# Substitutions in a minibinder against a reelin domain-containing protein

The target was a reelin domain-containing protein from Panheteroptera, a group of true bugs; the sequence may represent a single domain. Its site combined strands and loops, with many lysine and arginine side chains around an exposed isoleucine and aspartate.

Target sequence: MYLPTIAAVLLVAVASVHGNATGAPADACEDLTPQHGADAQKTRSPYIIDIEKNGIKAGGSTKVTIKGKTGEQFKGFIMQARVGRTAVGKFSSTDKNAKVVDCGSAKENTVTHTNPDNKKEVTVTWTAPKNLKEQVIFYLSVVKEGQVFWVAQKSRTLNVH

Starting minibinder, 86 residues: QMEERELVRSYQLGDYRVEIYFVAEMVDEDTGEVYDEYDVNIYDKDGELISMSVFFVDDLDEALEMLREVLEIRGMYEILRLFEAQ

Every structure and binding outcome described here was predicted by computer, and none was measured.

In the starting model, binder helix 1 lay across target I48, D50, T65, K67 and K69, while binder strand 4 met target N54 and R156. Acidic binder residues paired with target R44 and K154. Each design was compared with the reference, meaning the best design up to that point. Below, residues belong to the binder unless marked as the target's.

## Helix 1 and the amino terminus

R74Y, in helix 1, was predicted to weaken binding greatly. R74 had rested against target D50, formed a salt bridge with it and hydrogen-bonded to the backbone of target I51. With tyrosine, the binder could not be placed reliably, so no new contacts could be read. Losing a positive group able to engage both a carboxylate and the backbone was a plausible cause.

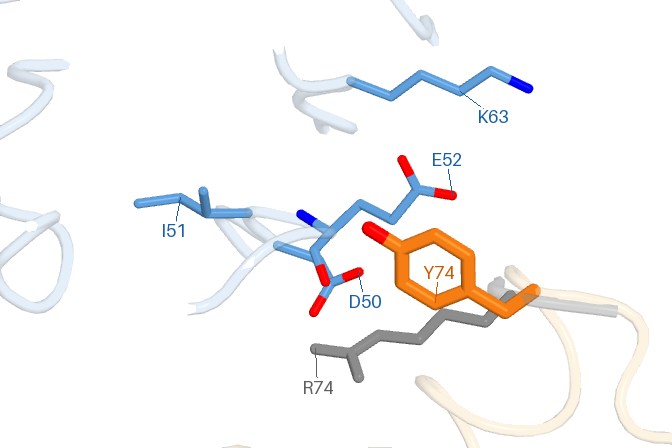
R74Y near target D50, I51 and E52, with the old side chain gray, the new one orange and target residues blue. These views use one predicted model apiece and draw its polar contacts as dashes; the text follows the consensus of the predictions, so the two can differ.

M2E, in the amino-terminal loop, was predicted to strengthen binding. Neither methionine nor glutamate made a persistent contact with the target, although a salt bridge appeared elsewhere, between D28 and target K154. Extra negative charge may have suited this basic site, but no direct contact explained the gain. M2E was carried forward in the new reference.

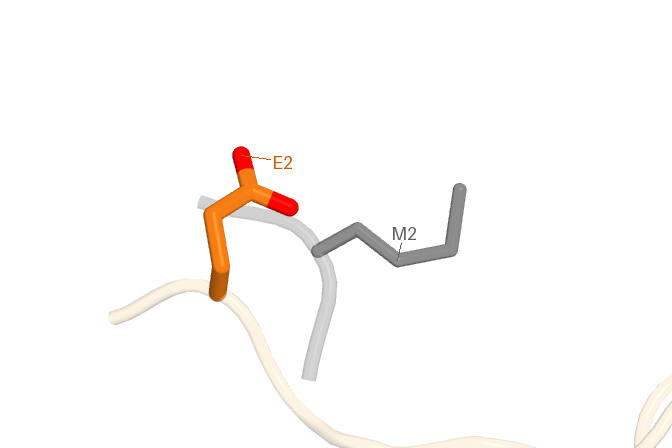
M2E, with no target residue close enough to be drawn.

## Strand 4 and the nearby loop

Predicted affinity was lower with L49S. Leucine and serine at this loop position both only grazed target N54, and the salt bridge from D28 to target K154 was lost. The local contacts did not account for the decline, and leucine was retained.

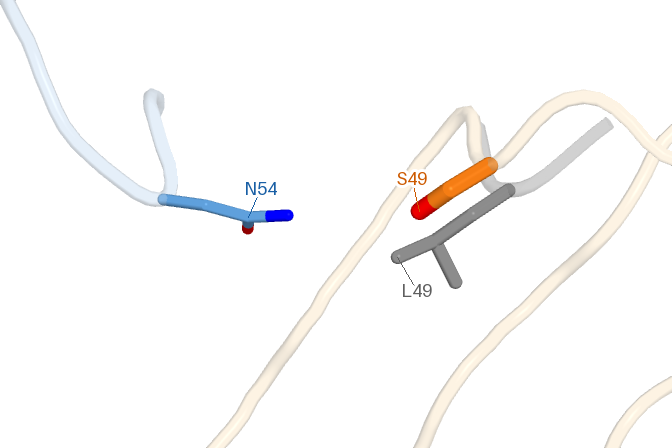
L49S beside target N54.

V54A, in strand 4, also lowered predicted affinity. Alanine still lay against target R156, as valine had, but D28 no longer paired with target K154. A lone methyl group probably covered less of the arginine side chain, and alanine generally favors strands less than valine does.

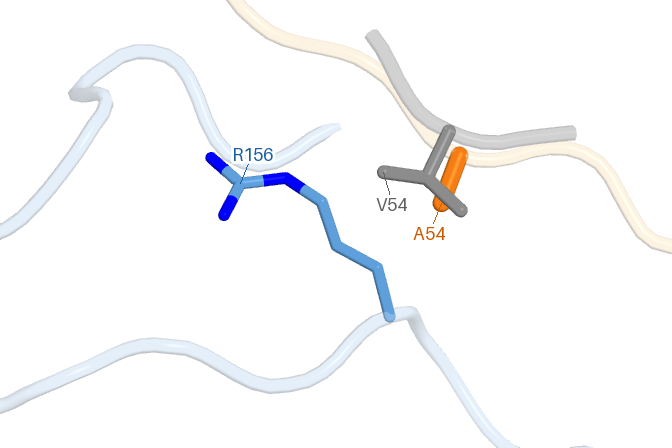
V54A and target R156.

## The helix and sheet faces

In helix 1, E72K was predicted to weaken binding. Both side chains made only marginal contact with target K67. Elsewhere, E69 lost its hydrogen bond to the backbone of target T70, D28 lost its salt bridge to target K154, and R74 came close to the similarly charged target R156. Reversing a charge near a target lysine may have shifted the helix unfavorably.

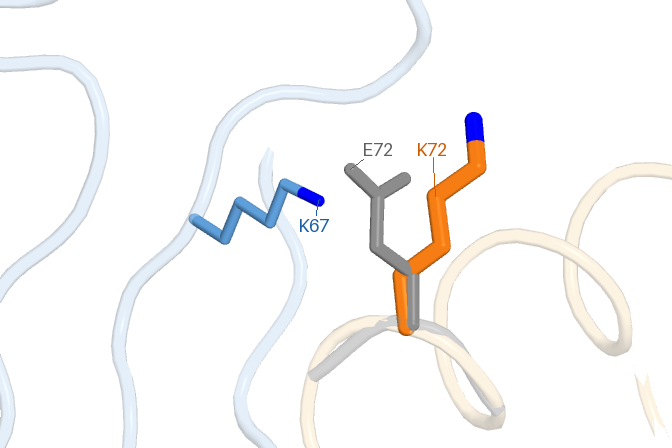
E72K alongside target K67.

The design with F56W, in strand 4, had lower predicted affinity than the reference. Phenylalanine had leaned on target R156; tryptophan kept that contact and also reached target S155, while I73 lost its packing against target I48. The larger ring may have gained surface at the expense of the helix's fit.

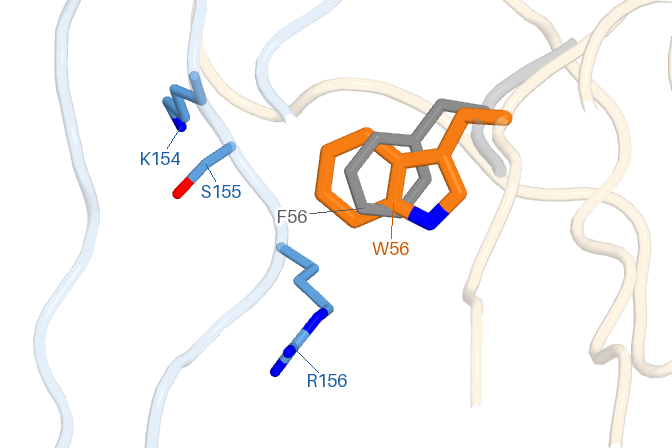
F56W with target K154, S155 and R156.

M66Y, in helix 1, reduced predicted affinity. Tyrosine covered target I48 and K69, as methionine had. E65 and E69 gained packing against target K69, and E69 gained a hydrogen bond to target T70, but I73 left target I48 and D28 parted from target K154. The added contacts apparently did not compensate, suggesting that flexible methionine fitted here better than a rigid ring.

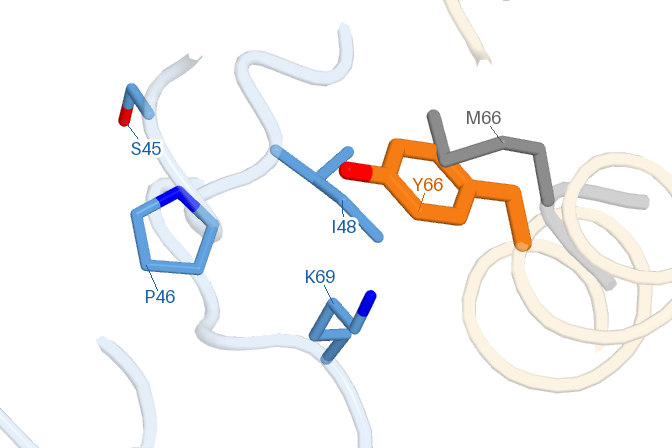
M66Y among target S45, P46, I48 and K69.

R74Y, now made in the reference carrying M2E, was again predicted to weaken binding greatly. Arginine had engaged target D50 and the backbone of target I51, whereas the tyrosine design had no dependable docked position. The benefit of M2E did not offset this loss.

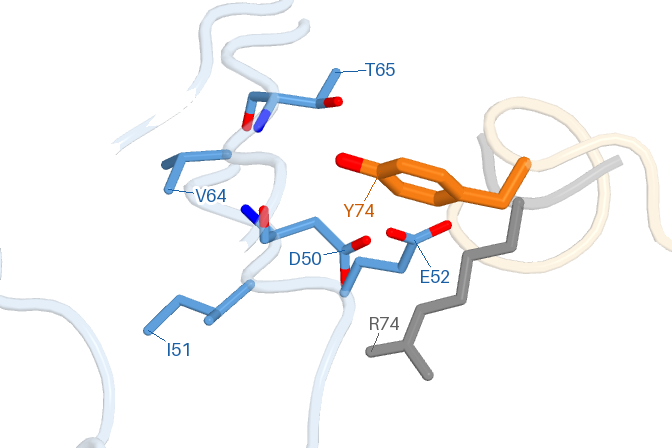
R74Y with target D50, I51, E52, V64 and T65.

Predicted affinity fell sharply with F56V. The packing against target R156 disappeared, and valine only brushed target R44. Y35 gained contact with target R44, but V34 lost its backbone hydrogen bond to that residue, D30 lost its salt bridge to target K154, and R74 approached target R156. Together with F56W, this suggested that phenylalanine was about the size this position needed.

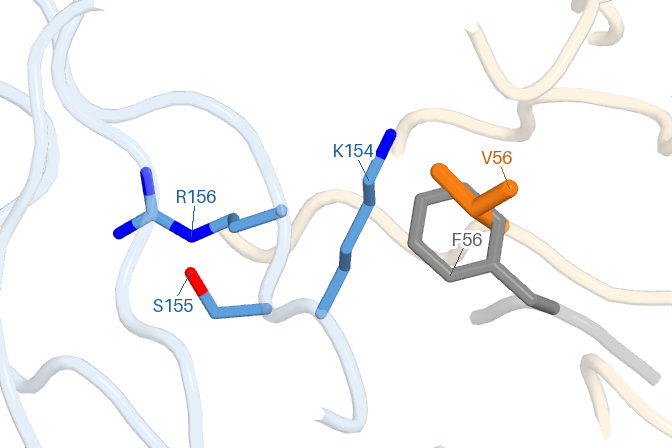
F56V near target K154, S155 and R156.

V54Y gave a much lower predicted affinity. Tyrosine kept valine's contact with target R156 and added packing and a hydrogen bond with target N54. However, the salt bridges from D28 to target K154 and from E62 to target R44 were lost, as was the contact of I73 with target I48. The ring may have displaced the wider interface; since alanine also fared worse, valine's intermediate size appeared to fit best.

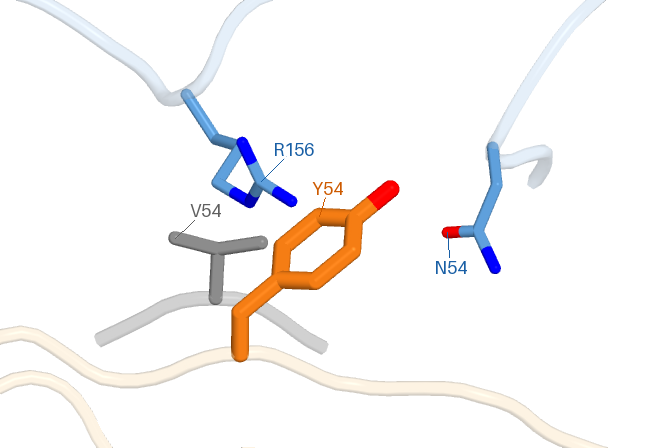
V54Y with target N54 and R156.

## The loop facing target N54

L49A was predicted to weaken binding. Leucine's glancing contact with target N54 vanished with alanine. That contact alone was an unlikely explanation, because serine had kept it and still fared worse. A larger nonpolar side chain may instead have supported the binder's own loop.

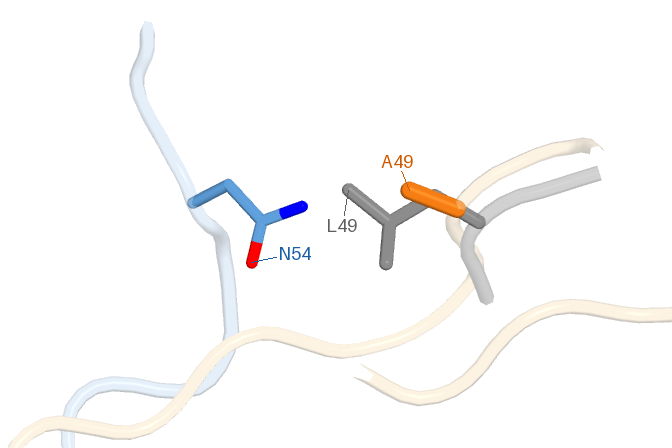
L49A and target N54.

L49F left predicted affinity essentially unchanged. Phenylalanine sat more fully against target N54 than leucine had, and R74 gained packing against target D50, with no net benefit. The result was consistent with a preference for hydrophobic bulk at position 49. The reference kept leucine.

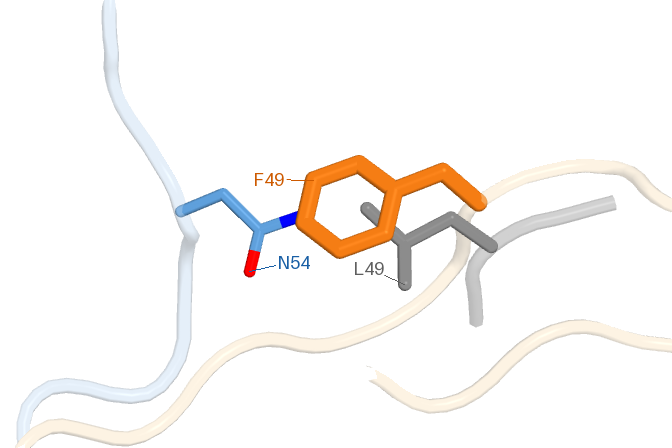
L49F next to target N54.

## Charged positions in helix 1 and strand 3

With R74K, predicted affinity was far lower. Despite the conserved charge, no reliable arrangement of the complex emerged. Lysine is shorter and lacks arginine's flat guanidinium group, so it probably could not reach target D50 and the backbone of target I51 together. Taken with the tyrosine designs, this pointed to a need for arginine's geometry as well as its charge.

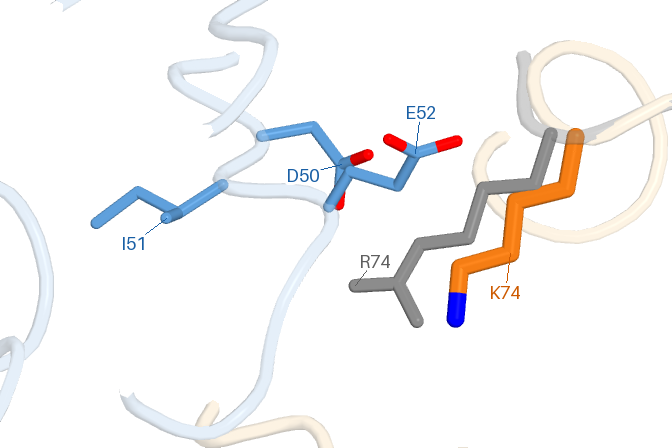
R74K near target D50, I51 and E52.

E69D was predicted to weaken binding. Aspartate preserved the packing against target I48 and the salt bridge with target K67, but not the hydrogen bond to the backbone of target T70. The pairing of D28 with target K154 was also lost. Being shorter by a methylene group, aspartate probably lacked the reach to serve both the target's strand and its adjoining loop.

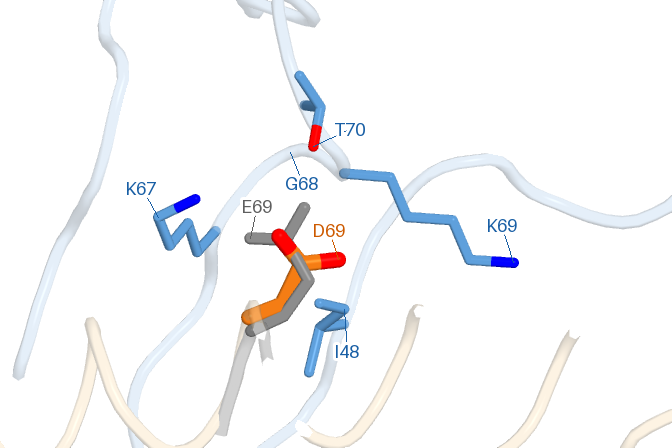
E69D with target I48, K67, K69 and T70.

E33F, in strand 3, raised predicted affinity. Glutamate had formed a salt bridge with target R44, whereas phenylalanine lay along target K42, T43 and R44. Lysine and arginine have long hydrocarbon stems that can accommodate a ring, and this packing may have been worth more than an exposed ion pair. D58 still supplied a salt bridge to target R44. E33F was kept.

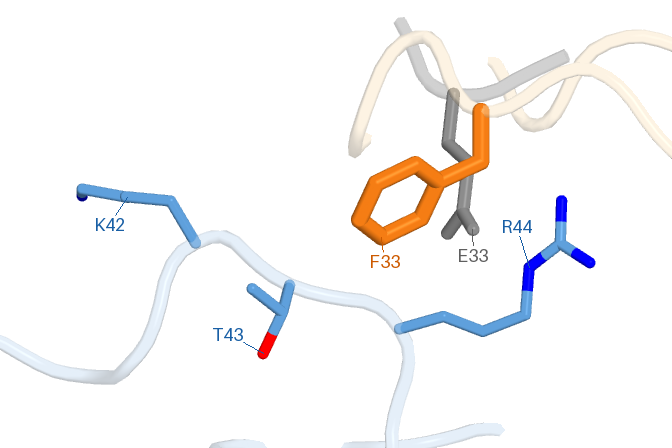
E33F beside target K42, T43 and R44.

## The resulting interface

The best design combined M2E and E33F. Its predicted affinity was far higher than that of the starting design, and its interface was modelled with confidence.

Final sequence: QEEERELVRSYQLGDYRVEIYFVAEMVDEDTGFVYDEYDVNIYDKDGELISMSVFFVDDLDEALEMLREVLEIRGMYEILRLFEAQ

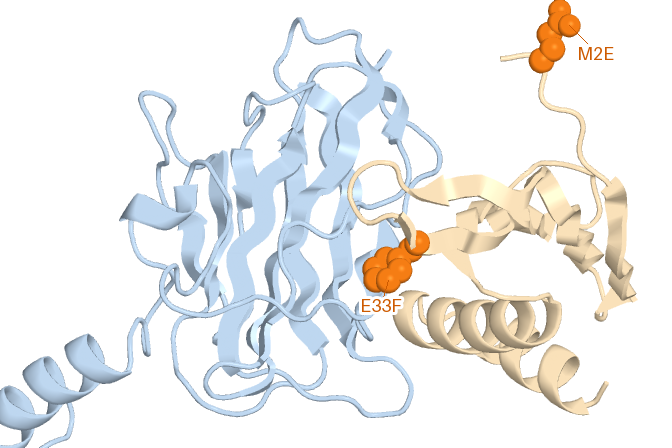
The whole final complex, with the target pale blue, the binder pale orange and the side chains changed by M2E and E33F as orange spheres.

The predictions favored a helix anchored by arginine at position 74, facing target D50 and the backbone of target I51, and by glutamate at 69, reaching target K67 and T70. Nonpolar M66, V70 and I73 completed that face, although the last two were never varied. On the sheet, they favored valine at 54 and phenylalanine at 56 against target R156, and phenylalanine at 33 along the target's K42–R44 loop.

Around this core, acidic D28, D30, D58 and E62 met the target's basic residues. Glutamate was preferred at positions 2 and 72, and leucine or phenylalanine at 49. The predictions argued against replacing R74, even with lysine; shortening E69 or L49; placing lysine at 72 or tyrosine at 66; and making the side chains at 54 and 56 either larger or smaller.